The target is a HEPN domain-containing protein from Enterobacterales.

Target sequence: MSVSGKDFIVFAGKCISHNDEIGYRNAIGRAYYGVYHETLDKLEKCPNKSSHQAVRDYLTNDAWLKGNEPFEKMKLISMGTMLRHLHTRRKWADYELDRTLSKADAEAILIMANKAIDTLQQMYEQVYPSEPAA

Starting minibinder sequence: QKKSSEESEEERKRLLARIEKLQAKLEKLEKLLDIIEKLIKKLEKKKKNGDENSDEIEKLIEKLKKMATVIVNEYVFNKEEKEDVKVKLKQ

This is the structural model for those sequences.
Amino acid sequence: MSVSGKDFIVFAGKCISHNDEIGYRNAIGRAYYGVYHETLDKLEKCPNKSSHQAVRDYLTNDAWLKGNEPFEKMKLISMGTMLRHLHTRRKWADYELDRTLSKADAEAILIMANKAIDTLQQMYEQVYPSEPAA
Amino acid sequence: QKKSSEESEEERKRLLARIEKLQAKLEKLEKLLDIIEKLIKKLEKKKKNGDENSDEIEKLIEKLKKMATVIVNEYVFNKEEKEDVKVKLKQ
């Protein structure tokens, strides 16, 4: 794999360092896609990986209601919630050119993106624990 | 655009109270989802163990799944609002 979703999130931090609005808008966009890709890498039976809404709907519903995923229900729902929030902000950054997006907006999104990555790791390790390094 | 010190403190108090109310609602919704999940799992086990009433059991499972979807949508909406309020509070 040439890049990972986490690479997108690292780049989002660099985009904030541009200290201009186009940098903030790109940080929001990269943070969203970073979380989106990391989420898809963990999901085992998501039926439609090409629709943003379908992924969110799956996370909050069939992922746990049908037992399609082995992960804890509330972590799956939390991922859907965070992806919805991040996706809304990405649409603002990409399409609402007359909306002002600040450094604080981008920093808040990066904080949520990191929280989402932590949630993914926790839910994955609850099911597939790794052994500590010796 | 500047707010008086009194207006800023009143807005902060309003936002904090809203967060607390949203958190309480989210906890209640989570408990309801836990109950529904347990009921669905119990009914699915009953369906596998017997053919008698299996159509009635399946109808109840589907009703519970619809209820769960409504509760999840409410949870997601209130969770989003809580995050929006938290962003305003930091400003």

All structures and binding outcomes described here are computed predictions, not experimental measurements.

In round 1, the K65E variant looks like a far worse binder in the model than the starting design, which remains the incumbent. Lys65, on the binder's second helix, only grazes target Leu65 and Lys66. With the charge reversed, the binder adopts a different pose, in which its Glu65 lies against target Arg84. The faint original contacts do not explain so large a change.

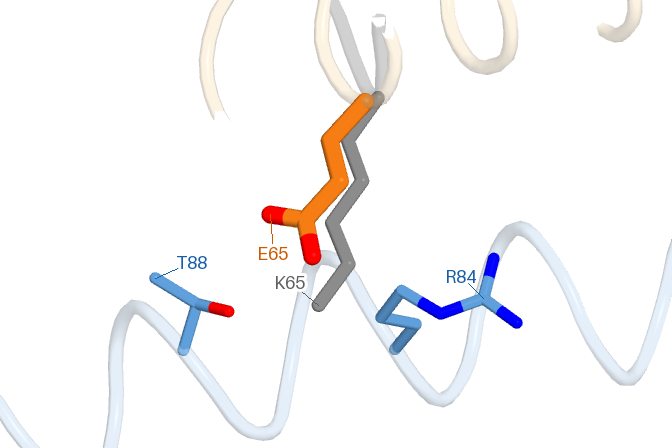
K65E near target Arg84 and Thr88, with the old binder overlaid on the new pose (old side chain gray, new side chain orange, target residues blue). Throughout, dashed lines are the polar contacts of just the one model drawn; a bond that most other predictions lack is treated as absent in the text.

In round 2, the E80Q variant is predicted to keep about the affinity of the incumbent. Binder Glu80, on the second helix, rests against target His85, hydrogen-bonds to it and forms a salt bridge with target Arg89. Glutamine preserves both histidine contacts but not the bridge, and binder Val76 gains contact with target Thr81. The charge therefore seems dispensable, though Glu80 is retained.

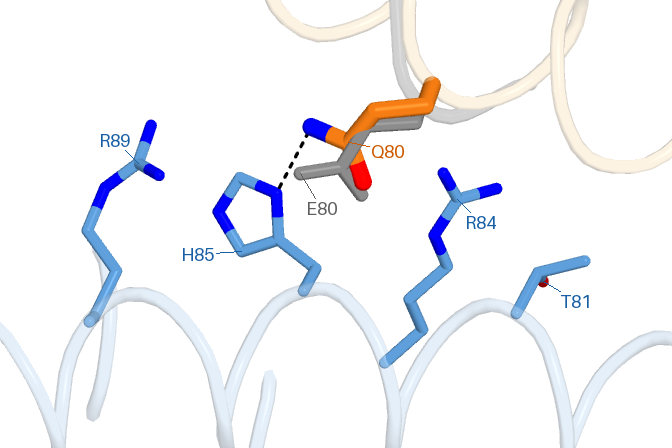
E80Q with target Thr81, Arg84, His85 and Arg89.

In round 3, the computed effect of E30D on binding, judged against the incumbent, is a large reduction. Glu30, on the binder's first helix, lies against target Met74, whereas the variant cannot be placed reliably on the target. Aspartate is one methylene shorter and may fail to reach the methionine. Glu30 stays.

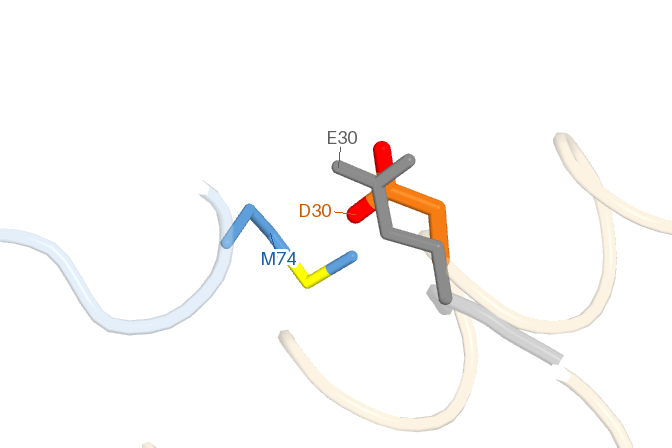
E30D beside target Met74.

In round 4, relative to the incumbent, E37Y strengthens the predicted association with the target. On the binder's first helix, Glu37 touches target Trp64 and Lys73 and pairs with the lysine's charge. Tyrosine gives up that salt bridge but still meets both residues. Binder Leu33, Val72 and Val76 gain contacts with target Lys73, Trp64 and Thr81, respectively, while binder Ala68 leaves target Leu65. Packing around an uncharged side chain may be worth more here than the ion pair. E37Y is carried forward.

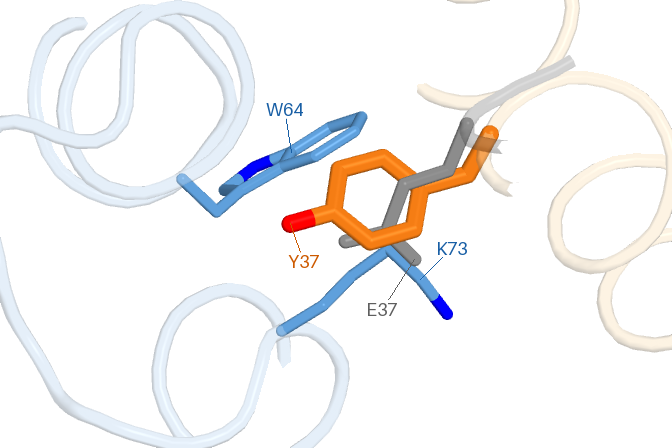
E37Y with target Trp64 and Lys73.

In round 5, the E80Y variant looks, by prediction, like a much poorer binder than the incumbent. Binder Glu80 engages target His85 and Arg89, but with tyrosine no dependable pose emerges. Because uncharged glutamine is tolerated, the ring's bulk or shape is a likelier cause than the missing charge. The mutation is dropped.

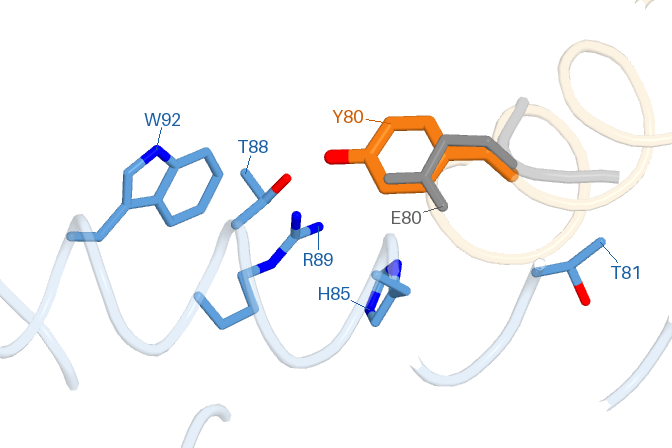
E80Y overlaid on the earlier design's pose, with target Thr81, His85, Thr88, Arg89 and Trp92.

In round 6, the V87E variant is expected to gain affinity over the incumbent. Val87, late in the binder's second helix, has no persistent partner on the target. Glutamate adds a hydrogen bond to target His85 and a salt bridge to target Arg89, and binder Tyr75 picks up target Thr81. A carboxylate appears to complement this basic, polar patch as valine cannot. V87E joins the incumbent.

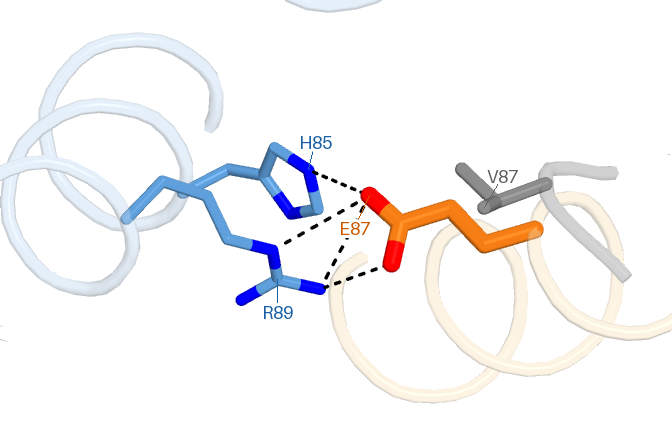
V87E with target His85 and Arg89.

In round 7, the modelled effect of V76Q is a sharp reduction in binding from that of the incumbent. Binder Val76, on the second helix, sits against target Thr60 and Thr81, and the variant has no well-defined placement. A longer, polar side chain may fit poorly in a space that suits compact, nonpolar valine. Val76 is kept.

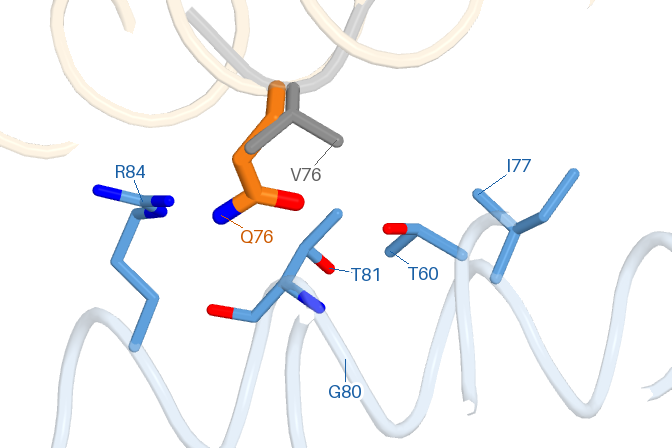
V76Q overlaid on the earlier design's pose, with target Thr60, Ile77, Gly80, Thr81 and Arg84.

In round 8, relative to the incumbent, E83F strengthens the computed association. Glu83, on the binder's second helix, contacts only target Met112, whereas phenylalanine spans target Thr81, Met82, His85 and Met112. The aromatic ring plausibly suits the two methionines better than a carboxylate does. The gain comes even though binder Val76 loses contact with target Thr81 and binder Glu80 loses its bridge to target Arg89. E83F is carried forward.

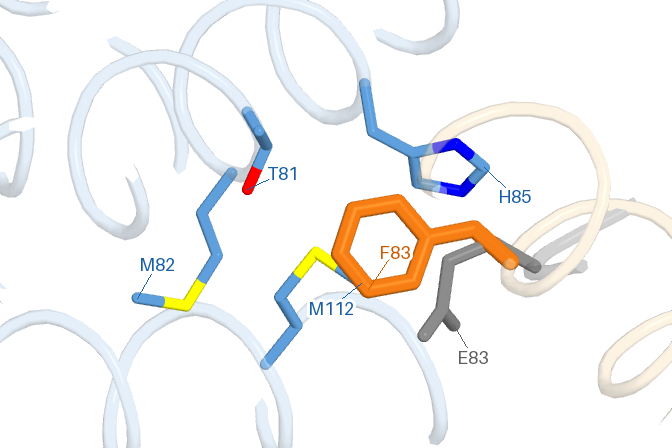
E83F with target Thr81, Met82, His85 and Met112.

In round 9, the Y75F variant looks like a far weaker binder than the incumbent in the model. Binder Tyr75, on the second helix, leans on target Met74 and Ile77, and removing its hydroxyl leaves the pose uncertain. No hydrogen bond from that hydroxyl to the target is evident, so the contacts do not account for the loss. Tyr75 stays.

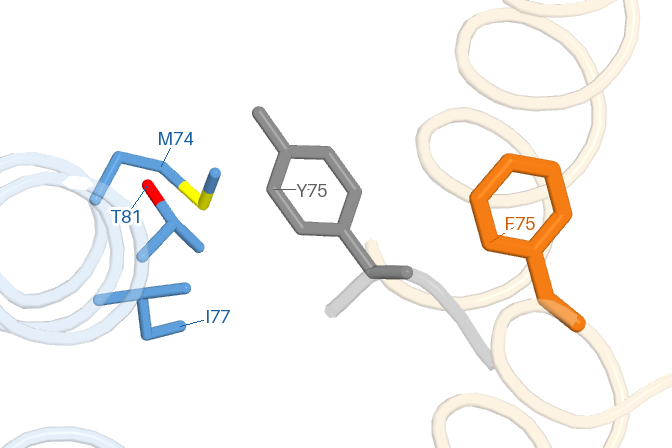
Y75F overlaid on the earlier design's pose, with target Met74, Ile77 and Thr81.

In round 10, the L33I variant is expected to roughly match the incumbent's affinity. At this position on the binder's first helix, both isomers contact target Trp64 and Lys73, and with isoleucine binder Ala68 regains target Leu65. The site seems to accept an aliphatic side chain of this size with either branching pattern. Leu33 is retained.

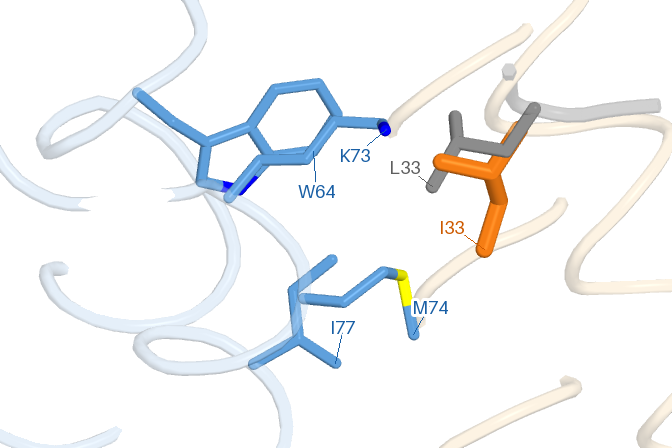
L33I with target Trp64, Lys73, Met74 and Ile77.

In round 11, the predicted effect of T69R on binding, judged against the incumbent, is about neutral. Binder Thr69, on the second helix, only brushes target Asn61 and Leu65, while the longer arginine settles against both. The added contact may be offset by the cost of ordering a flexible side chain. The incumbent is unchanged.

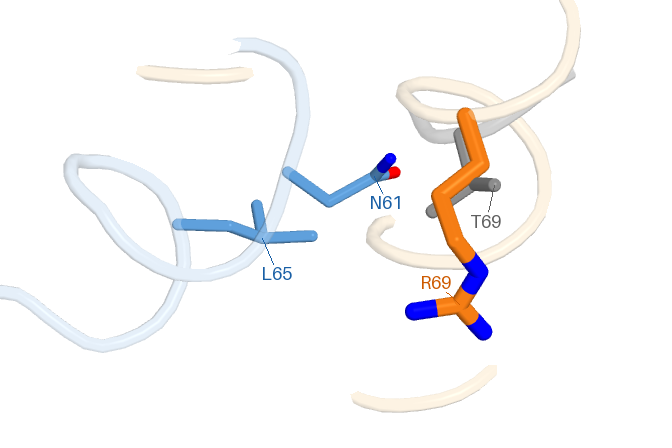
T69R with target Asn61 and Leu65.

In round 12, relative to the incumbent, E87L weakens the modelled association. The binder loses the hydrogen bond and salt bridge that its Glu87 makes to target His85 and Arg89, and leucine merely skims target Asp105 and Ala108. Like the original valine, it fares worse than glutamate, suggesting that the polar interactions are what matter. Glu87 is kept.

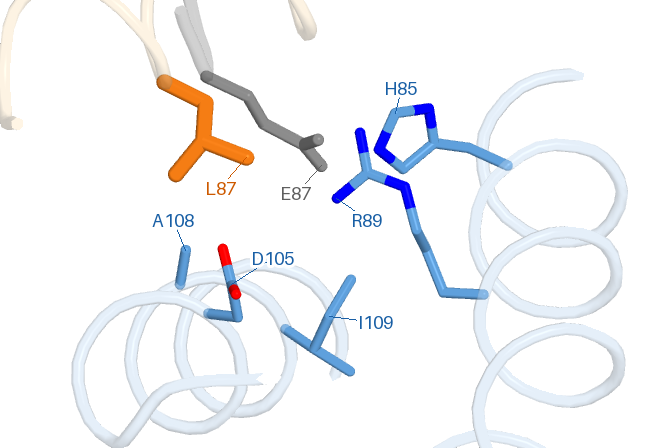
E87L with target His85, Arg89, Asp105, Ala108 and Ile109.

In round 13, the E87D variant looks like neither a better nor a worse binder than the incumbent in the prediction. Aspartate maintains the hydrogen bond to target His85 and the bridge to target Arg89, although binder Val72 parts from target Thr60. The carboxylate evidently counts for more than chain length here, in contrast to binder position 30. The mutation is not adopted.

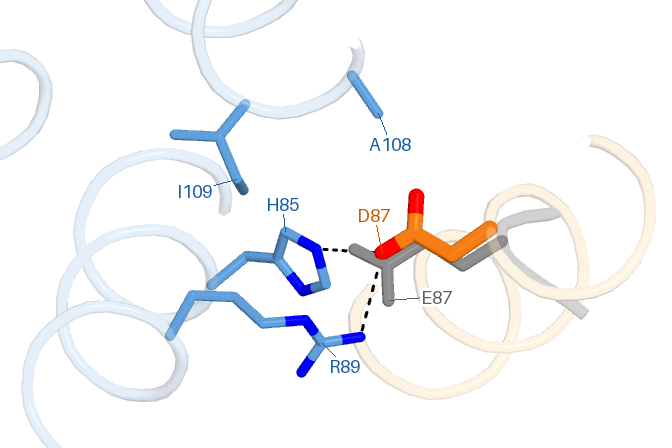
E87D with target His85, Arg89, Ala108 and Ile109.

In round 14, the E80Y variant, now made on a binder carrying Phe83 and Glu87, is predicted to lose affinity against the incumbent. Tyrosine lies along target Arg84 and His85 but lacks the glutamate's hydrogen bond to the histidine, while binder Val76 recovers target Thr81. The loss is milder than in round 5 and, taken with the glutamine result, suggests a preference for a slender hydrogen-bonding side chain. Binder Glu80 stays.

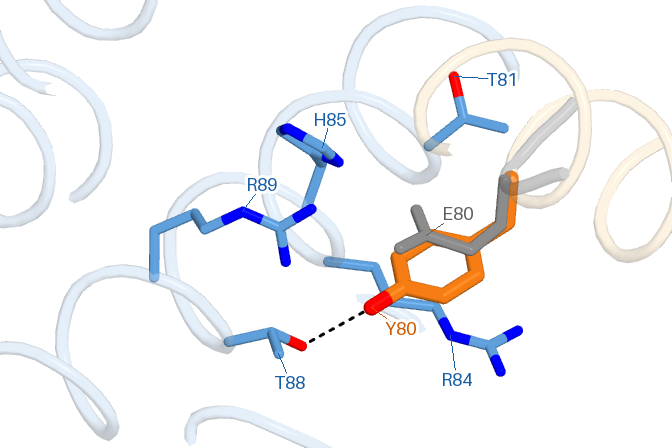
E80Y with target Thr81, Arg84, His85, Thr88 and Arg89.

In round 15, the computed effect of E30I is a large reduction in binding compared with the incumbent. Binder Glu30 rests on target Met74, yet hydrophobic isoleucine yields no trustworthy pose. As aspartate also fares badly, the position may need both length and polarity, although the methionine contact alone does not explain such strictness. Glu30 is retained.

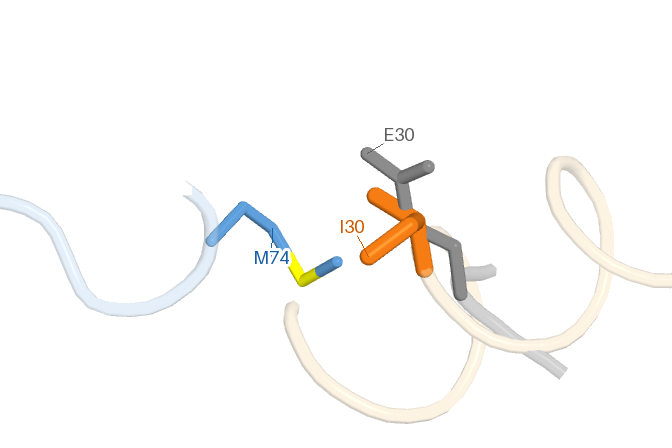
E30I overlaid on the earlier design's pose, beside target Met74.

In round 16, relative to the incumbent, Y37Q does not appreciably alter the predicted association. Glutamine, like tyrosine, contacts target Trp64 and Lys73. Binder Ala68 gains target Leu65 as binder Val72 loses target Trp64. The ring thus appears inessential, and the gain in round 4 may owe more to removing the glutamate's charge. Binder Tyr37 is kept.

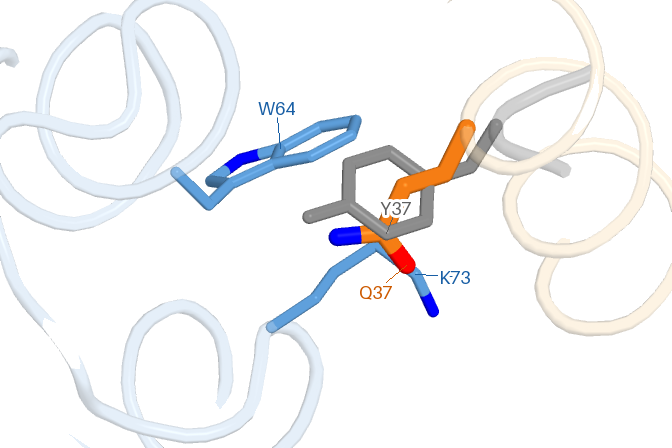
Y37Q with target Trp64 and Lys73.

The best design overall is E37Y/E83F/V87E, which has a confidently modelled interface and is predicted to bind far better than the starting design.

Final sequence: QKKSSEESEEERKRLLARIEKLQAKLEKLEKLLDIIYKLIKKLEKKKKNGDENSDEIEKLIEKLKKMATVIVNEYVFNKEEKFDVKEKLKQ

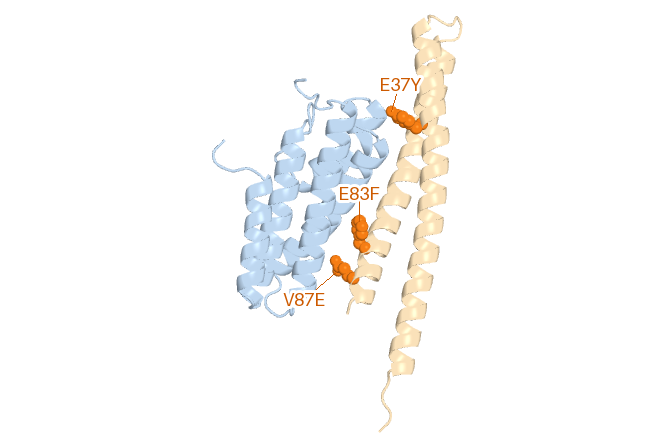
The final complex, with the target pale blue, the binder pale orange and the E37Y/E83F/V87E side chains as orange spheres.

The predictions favor a binder that combines nonpolar packing with a well-placed acid. On the binder's second helix, they favor phenylalanine at position 83 against target Met82 and Met112, and glutamate or aspartate at 87 facing target His85 and Arg89. Binder position 80 suits glutamate or glutamine, hydrogen-bonded to target His85. Binder Val76 is best kept near target Thr60, and binder Tyr75 against target Met74 and Ile77. On the first helix, the predictions favor glutamate at 30 beside target Met74, with leucine or isoleucine at 33 and uncharged tyrosine or glutamine at 37 covering target Trp64 and Lys73. Binder Asp34 and Asp84 form salt bridges with target Lys73 and Arg89, respectively, and binder Val72 contacts target Thr60 and Trp64, but alternatives at these positions are untested.

In the binder, the predictions disfavor aspartate or isoleucine at 30, glutamate at 65, phenylalanine at 75, glutamine at 76, tyrosine at 80 and aliphatic side chains at 87. Even the loss of one methylene or hydroxyl can carry a large predicted cost, while an added contact, as with arginine at binder position 69, need not bring a gain.